Scientist: The target is a bacterial putative 3-methyladenine DNA glycosylase.

Target sequence: MKKRLPREFYSRRKKLPREFYIRPALIVAKDLLGKFIIRQWRGKKIIGKIVETEAYIGPQDKAAHSYNWRRTKRNEAEYLIGGHIYIYLVYGMYWQFNISTSFEGRPECVLIRALESVDTSSPRASGGLRRGVDNLRQHLSFNSSPQLGGLSVLRRSKLKVIPNGPGKLCQYLKLDKSFYGEDVVRGKKIWLADNAYKTKKSDIISAKRIGIDYAQEWARKPWRFYLKDNLFVSKK

Starting binder sequence: MSRRERREVRRRMRKEFHELYLLFYELYEKDERAAPLPNKIDGLVLIAFSKKDPDVDEFERRYKELKKELEERIKALS

The predicted pose of the binder on its target:
């Protein structure tokens, strides 16, 4: 490639550039696995590693909100150039976090379904990603213990949100409707960043998308992608 | 080029991108070995959107080459 990515990309080295998002949704959905979402919130960074995604390829896809070029105020963000947030509420309670992909005017997107949590409150801990796994183990052990008596109840009030589902990850990242249309390439409140470790193809599992039974033959497309053996994946 | 010319060129490029996406998805569902082809789409994306005035001739040349490759690989799997 004659032109390289801008120097700002390398000097910032972890932030994903516009060119990452304007590719086909099926490619972006896989390439997002292992990348980080970083949320700047009240002077702190909330970080999650993306471990489960779904691709929605727009006009042909009976599972997509933009099937047959449907364009409403609700899904307008899908038509934005790749890298914009399309977030919407389901069942009156649960936010669903999508990132637009492709060029402007093609309404593709990727749903982020689960994150591996990362604790950034610890001073220079070398095991930040493993702290997320350790927190999950403690949460699971705590909830399944038959000895959840009075002493353990007070400590449950400090349990962190486990982002092992699309609604839960939005709670974890402190997201709401105010993020609709936010540009993760230029945004300062939330962005995505590269990982030093490249996800191997052999670590990616392809499966049916969840909750789209209405989409007929498109419900069987294997367009949900997740990291093999990751404890945060919402459904295996 | 003028602002009007730029809009017209990019409108045509969007139509061509839509066509390439359809061909790519058709091939990819039949042959996962097509996954590296998006690197060629990245090149087209950079030509179309990384500068104020896209290199139209280079874009059309690469578009035609990629379209031909996609169509030939789809036919070979039919």
């Amino acid at each position: 490639m004659k032109k390289r990515l801008p120097r700002e990309f390398y000097s910032r080295r972890k932030k994903l550039p516009r060119e990452f998002y304007i590719r086909p949704a099926l490619i972006v959905a896989k390439d997002l696995l292992g990348k980080f979402i970083i949320r700047q919130w009240r002077g702190k960074k909330i970080i999650g590693k993306i471990v489960e995604t779904e691709a929605y390829i727009g006009p042909q896809d009976k599972a997509a909100h933009s099937y047959n070029w449907r364009r409403t105020k609700r899904n307008e963000a899908e038509y934005l150039i790749g890298g914009h947030i399309y977030i919407y509420l389901v069942y009156g309670m649960y936010w669903q976090f999508n990132i637009s992909t492709s060029f402007e005017g093609r309404p593709e997107c990727v749903l982020i379904r689960a994150l591996e949590s990362v604790d950034t409150s610890s001073p220079r801990a070398s095991g930040g990603l493993r702290r997320g796994v350790d927190n999950l183990r403690q949460h699971l052990s705590f909830n399944s213990s038959p000895q959840l008596g009075g002493l353990s109840v007070l400590r449950r009030s400090k349990l962190k949100v486990i982002p092992n589902g699309p609604g839960k990850l939005c709670q974890y990242l402190k997201l709401d409707k105010s993020f609709y249309g936010e540009d993760v390439v230029r945004g300062k409140k939330i962005w995505l960043a590269d990982n030093a470790y490249k996800t191997k193809k052999s670590d990616i599992i392809s499966a049916k998308r969840i909750g789209i039974d209405y989409a007929q033959e498109w419900a069987r497309k294997p367009w949900r992608f997740y990291l093999k053996d990751n404890l945060f994946v919402s459904k295996k | 080029m003028s602002r009007r010319e730029r809009r017209e060129v990019r409108r045509r490029m969007r139509k061509e991108f839509h066509e390439l996406y359809l061909l790519f998805y058709e091939l990819y569902e039949k042959d996962e070995r097509a996954a590296p082809l998006p690197n060629k789409i990245d090149g087209l994306v950079l030509i179309a959107f990384s500068k104020k005035d896209p290199d139209v001739d280079e874009f059309e040349r690469r578009y035609k080459e990629l379209k031909k490759e996609l169509e030939e690989r789809i036919k070979a799997l039919s």

Colleague: The structures and binding changes are all computed by a model, not measured.

Scientist: The first round is P38->M. This proline in the binder's second helix rests against target I27. What happens?

Colleague: Predicted binding is weaker, so the starting design remains the template. The variant has no reliable pose, leaving the cause unclear.

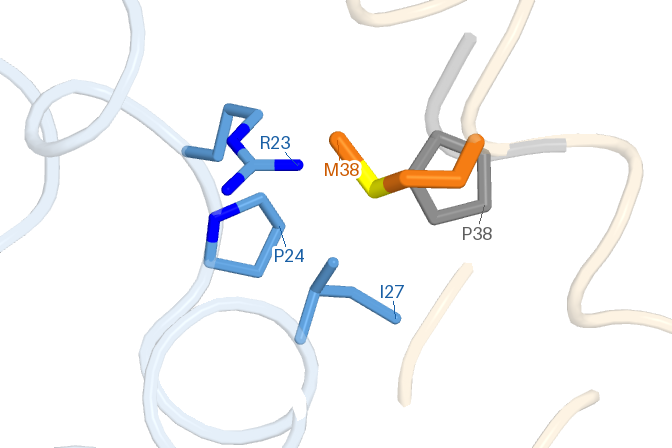
P38->M near target R23, P24 and I27, with the old side chain gray, the new one orange and target residues blue. Dashes in these pictures mark polar contacts in a single prediction; the discussion ignores those that don't recur across predictions.

Scientist: What about R14->D + Y21->M, in the first helix? Binder R14 touches target F103 and holds E104 by a salt bridge and a backbone hydrogen bond. Binder Y21 hydrogen-bonds to the target's I22 backbone and contacts R23, P24, S102, F103, R106 and E108.

Colleague: Predicted affinity decreases sharply, and the binder's placement is uncertain. Aspartate may repel target E104, but neither mutation can be blamed alone.

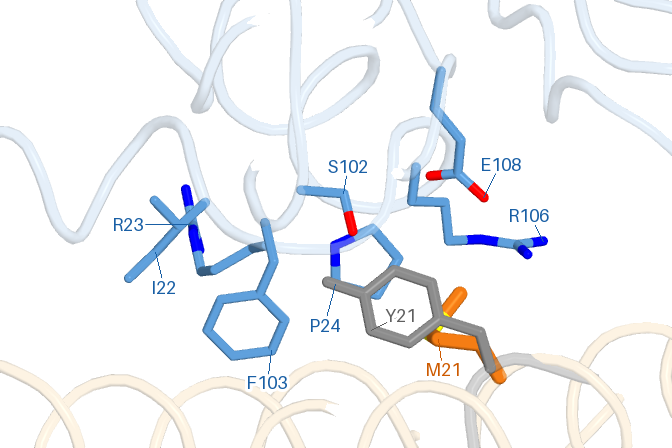
Y21->M among target I22, R23, P24, S102, F103, R106 and E108.

Scientist: And H18->E? The histidine lies against target W69, F103 and R106.

Colleague: It is computed to be unfavorable. There is no dependable structure, but a carboxylate may suit those aromatic neighbors poorly, despite the nearby arginine.

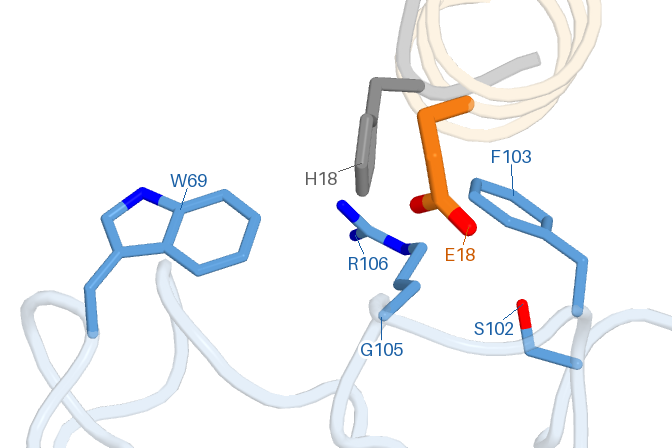
H18->E, laid onto the template's pose, near target W69, F103 and R106.

Scientist: Binder Y25 contacts target P24, L26 and I57, and hydrogen-bonds to E108 and the A25 backbone. How does Y25->K fare?

Colleague: The modelled interaction gets much weaker, with no clear pose. Lysine probably cannot replace a ring that both fills a nonpolar patch and positions a hydroxyl.

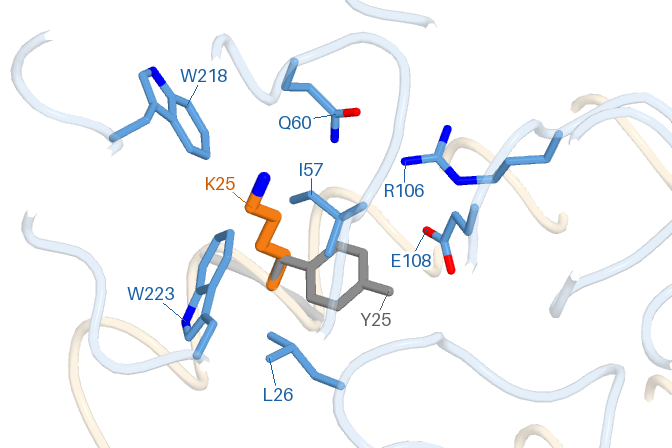
Y25->K, laid onto the template's pose, near target L26, I57 and E108.

Scientist: What does F17->K do, where the binder's ring meets target F103?

Colleague: It is predicted to destabilize the complex greatly. The new contacts are uncertain, but putting a charge against a hydrophobic ring is likely costly.

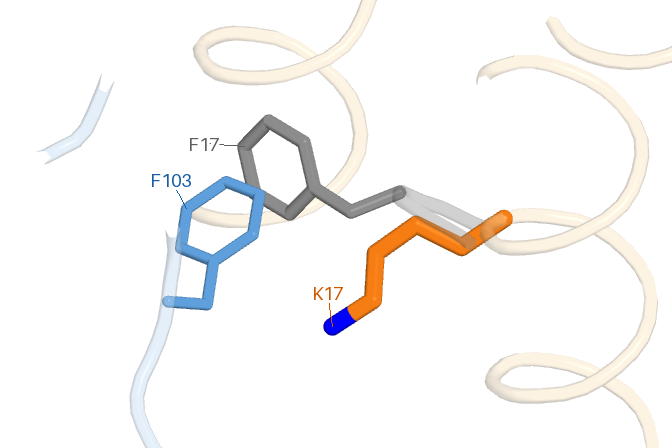
F17->K beside target F103.

Scientist: Next is Y21->Q alone, replacing the tyrosine that reaches from target I22 and P24 across to S102 and E108.

Colleague: Predicted binding is stronger, and this becomes the template. Glutamine still touches target P24 and now hydrogen-bonds to S102 and E108, suggesting that a smaller polar group fits here. Elsewhere, binder R10 gains a salt bridge to target E104, while contacts with target W69 and Q60 lapse.

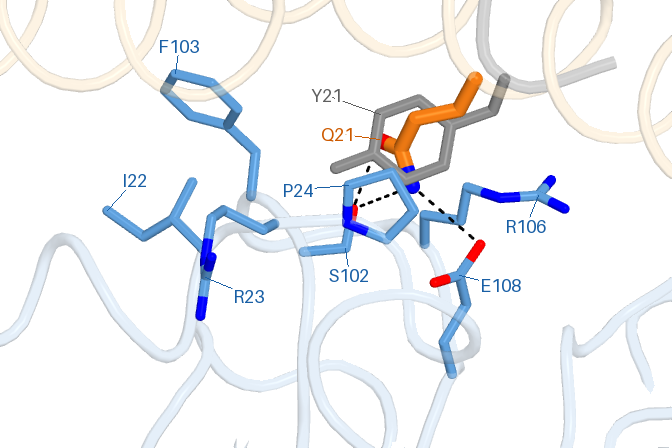
Y21->Q among target I22, P24, S102 and E108.

Scientist: In that template, binder F17 touches target P24 and F103. What about F17->L?

Colleague: Predicted affinity increases, so leucine is carried forward. It touches only target F103, and the pose shifts. Binder H18 regains target W69 and hydrogen-bonds to R106, while binder R10 loses its salt bridge. A smaller hydrophobic side chain may let the helix settle better.

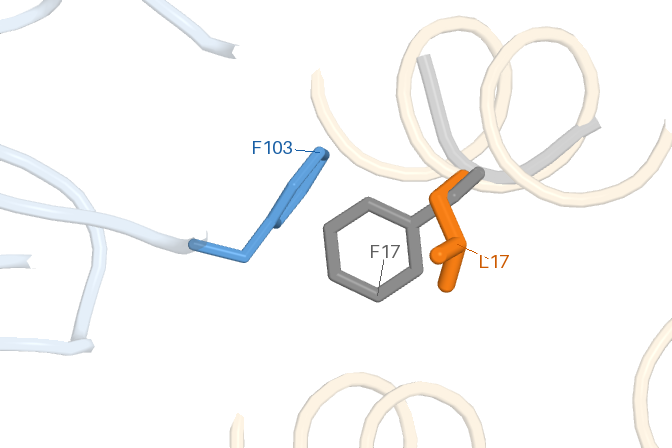
F17->L beside target F103, with the old binder laid onto the new pose.

Scientist: Binder E29 forms a salt bridge with target K221. What follows from E29->D?

Colleague: Much weaker predicted binding. The bridge survives, although binder P38 loses target I27. These contacts do not explain so large a drop.

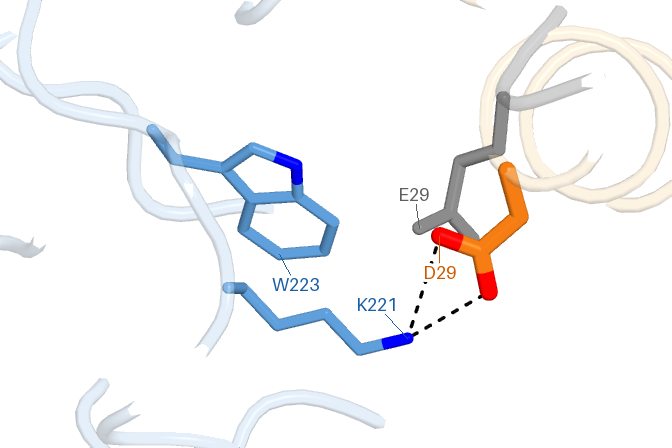
E29->D near target K221 and W223.

Scientist: And Y28->M? The tyrosine lies on target L26 and I27 and hydrogen-bonds to K30.

Colleague: That is computed to be highly unfavorable. Methionine keeps only target L26, the pose moves, and binder E32 loses its salt bridge to target K30. The ring and hydroxyl probably anchor the binder on this target helix.

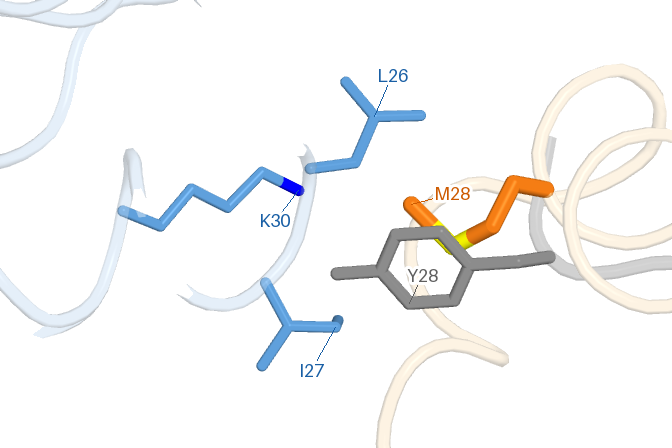
Y28->M beside target L26, I27 and K30.

Scientist: Binder I41, in the second helix, only grazes target F103. What happens with I41->V?

Colleague: The modelled interaction gets weaker. Valine makes no lasting target contact. Despite gains elsewhere, binder H18 loses its hydrogen bond to target R106, and binder P38 leaves target I27. Isoleucine may support the interface indirectly.

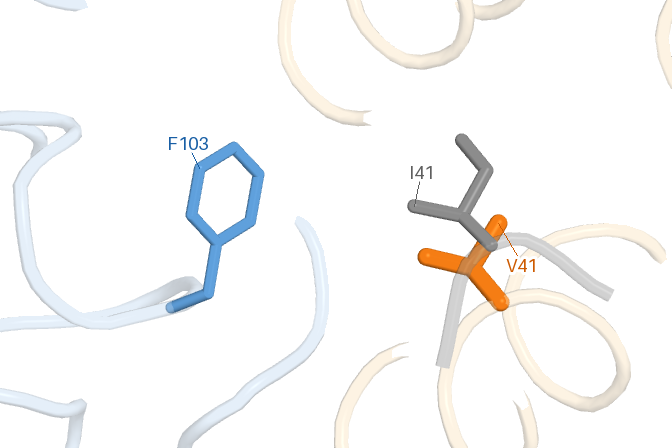
I41->V near target F103.

Scientist: How about R14->G + L17->E? The arginine hydrogen-bonds to the target's E104 backbone, and the leucine meets F103.

Colleague: Predicted affinity decreases steeply, and no trustworthy pose emerges. Glycine may loosen the helix, and glutamate puts a charge by target F103, but their effects cannot be separated.

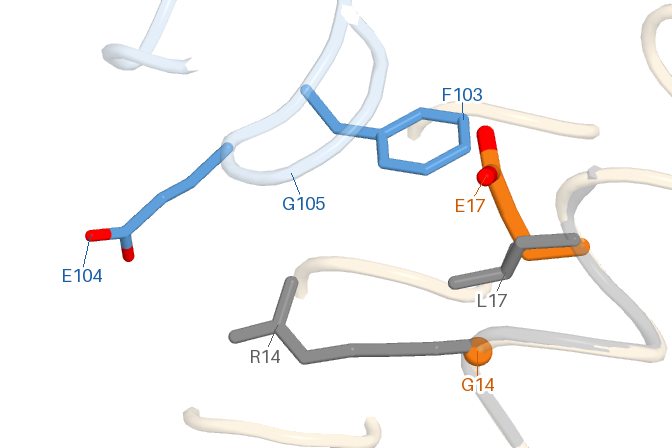
R14->G + L17->E, laid onto the template's pose, near target F103, E104 and G105.

Scientist: Binder E32 pairs with target K30. What does E32->M do?

Colleague: It is predicted to destabilize the complex substantially. Methionine only brushes target K30, and binder R14 loses its hydrogen bond to target E104. The missing charge pair probably outweighs new packing by binder V45 and F49.

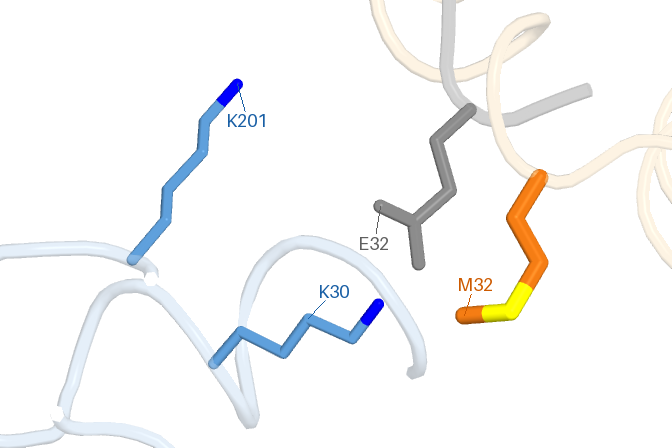
E32->M near target K30 and K201.

Scientist: Then L22->D + P38->S. The leucine touches target Q60, and the proline touches target P24 and I27.

Colleague: The modelled interaction gets stronger, and both mutations enter the template. Aspartate keeps target Q60 and adds a salt bridge to R106, while serine retains only P24. Binder H18 also gains a backbone hydrogen bond to target R106. The new charge pair plausibly helps, though neither mutation is assessed alone.

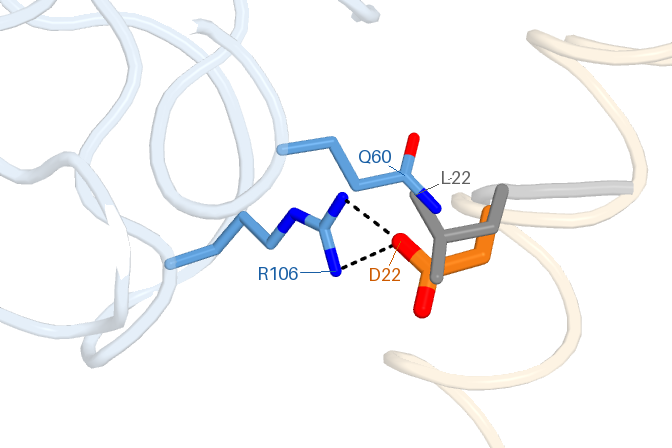
L22->D beside target Q60 and R106.

Scientist: Binder D42 now sits against target R23. What about D42->L?

Colleague: It is computed to be favorable and joins the template. Leucine lies against target E19 and I22. Binder R14 regains both bonds to target E104, while binder F49 leaves that loop. Covering target I22 and removing a negative charge near E19 may both help.

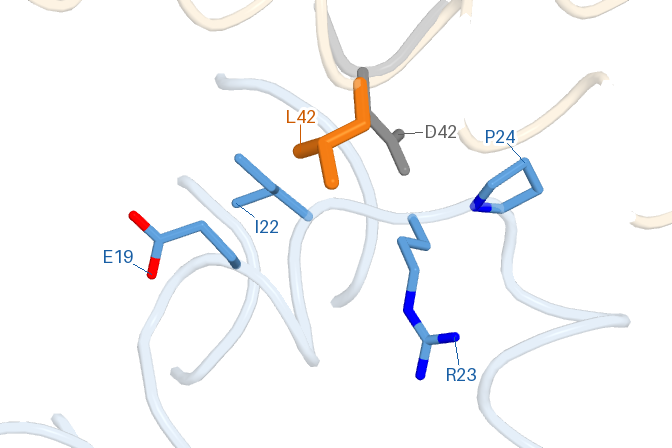
D42->L among target E19, I22, R23 and P24.

Scientist: With binder R14 touching target F103 and bonded to E104, how does R14->K compare?

Colleague: Predicted binding is about the same, so the template stays. Lysine keeps just the salt bridge, while binder F49 returns to target F103 and E104. A positive charge may be enough here.

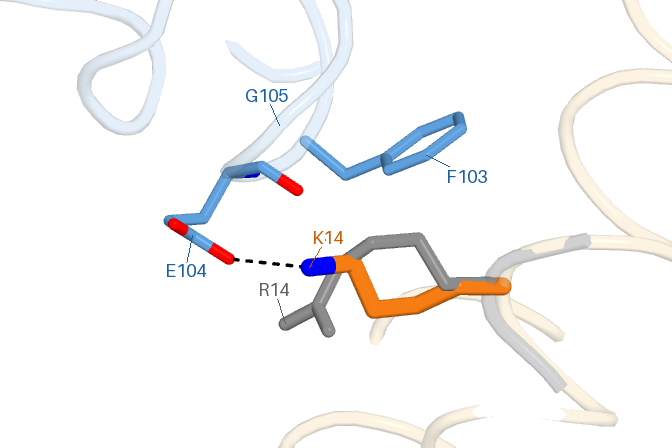
R14->K near target F103, E104 and G105.

Scientist: And V45->T, where the valine contacts target F103?

Colleague: Predicted affinity hardly changes, and valine stays. Threonine keeps the contact, probably because its shape is similar. Binder R14 loses its bonds to target E104 as binder F49 gains contact with that loop.

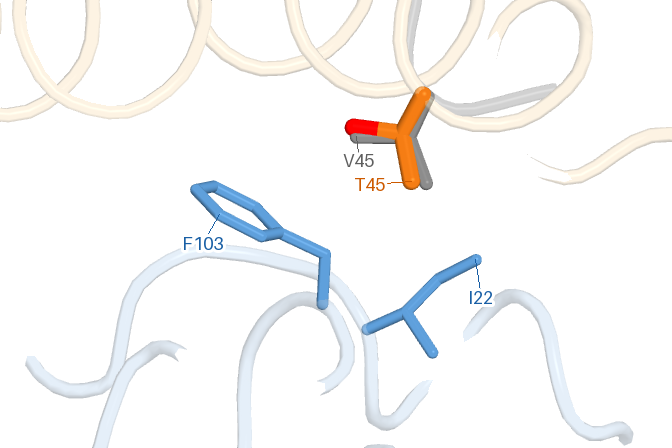
V45->T near target I22 and F103.

Scientist: What does E29->D do in this template? The glutamate now lies against target K221 and W223, with a salt bridge to the lysine.

Colleague: The modelled interaction is essentially unchanged, and the template keeps glutamate. Aspartate holds target K221 but loses W223. Given its large penalty earlier, this mutation's effect seems to depend on the surrounding design.

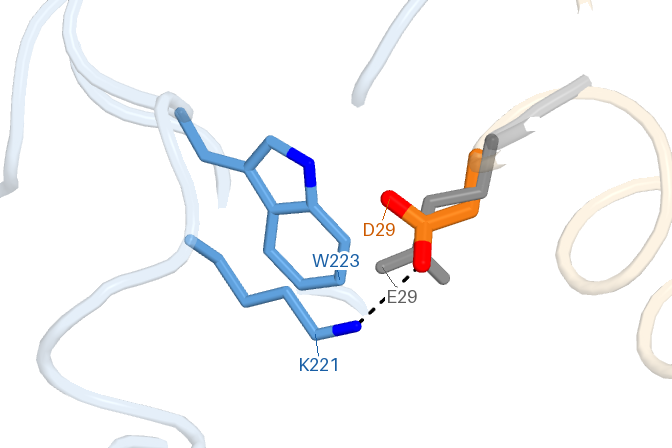
E29->D beside target K221 and W223.

Scientist: Which design ranks best overall?

Colleague: The one carrying F17->L + Y21->Q + L22->D + P38->S + D42->L. Its predicted binding is far stronger than the start's, and its interface is modelled with confidence.

Final sequence: MSRRERREVRRRMRKELHELQDLFYELYEKDERAAPLSNKILGLVLIAFSKKDPDVDEFERRYKELKKELEERIKALS

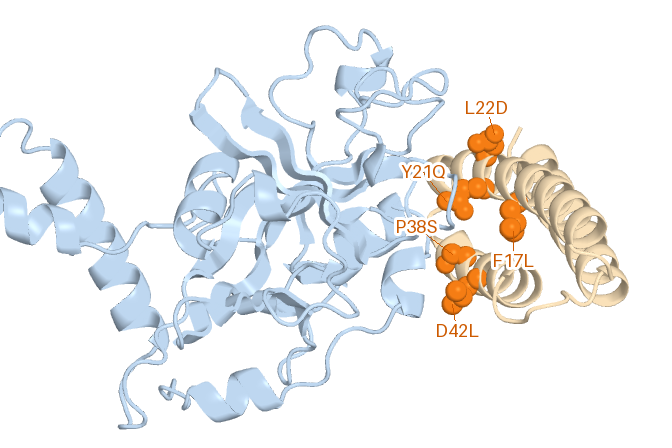
The final complex, with the target pale blue, the binder pale orange and side chains that differ from the start as orange spheres.

Scientist: So what does this target want from a binder?

Colleague: The predictions favor a first helix that carries most of the interface. Around target F103, they prefer leucine at binder position 17 and histidine at 18, with arginine or lysine at 14 facing target E104. Glutamine at binder 21 supplies hydrogen bonds to target S102 and E108. Tyrosines at binder 25 and 28 combine packing and hydrogen bonding around target L26.

Acidic residues at binder 22, 29 and 32 meet target R106, K221 and K30, respectively, though the support for aspartate at 22 comes only alongside serine at 38. On the binder's second helix, the predictions favor isoleucine at 41 and leucine at 42, and accept valine or threonine at 45.

They disfavor a charge at binder 17, glutamate at 18, lysine at 25, and methionine at 28, 32 or 38. Even slight shortening needs care: valine at 41 lowers predicted affinity, and aspartate at 29 is at best neutral.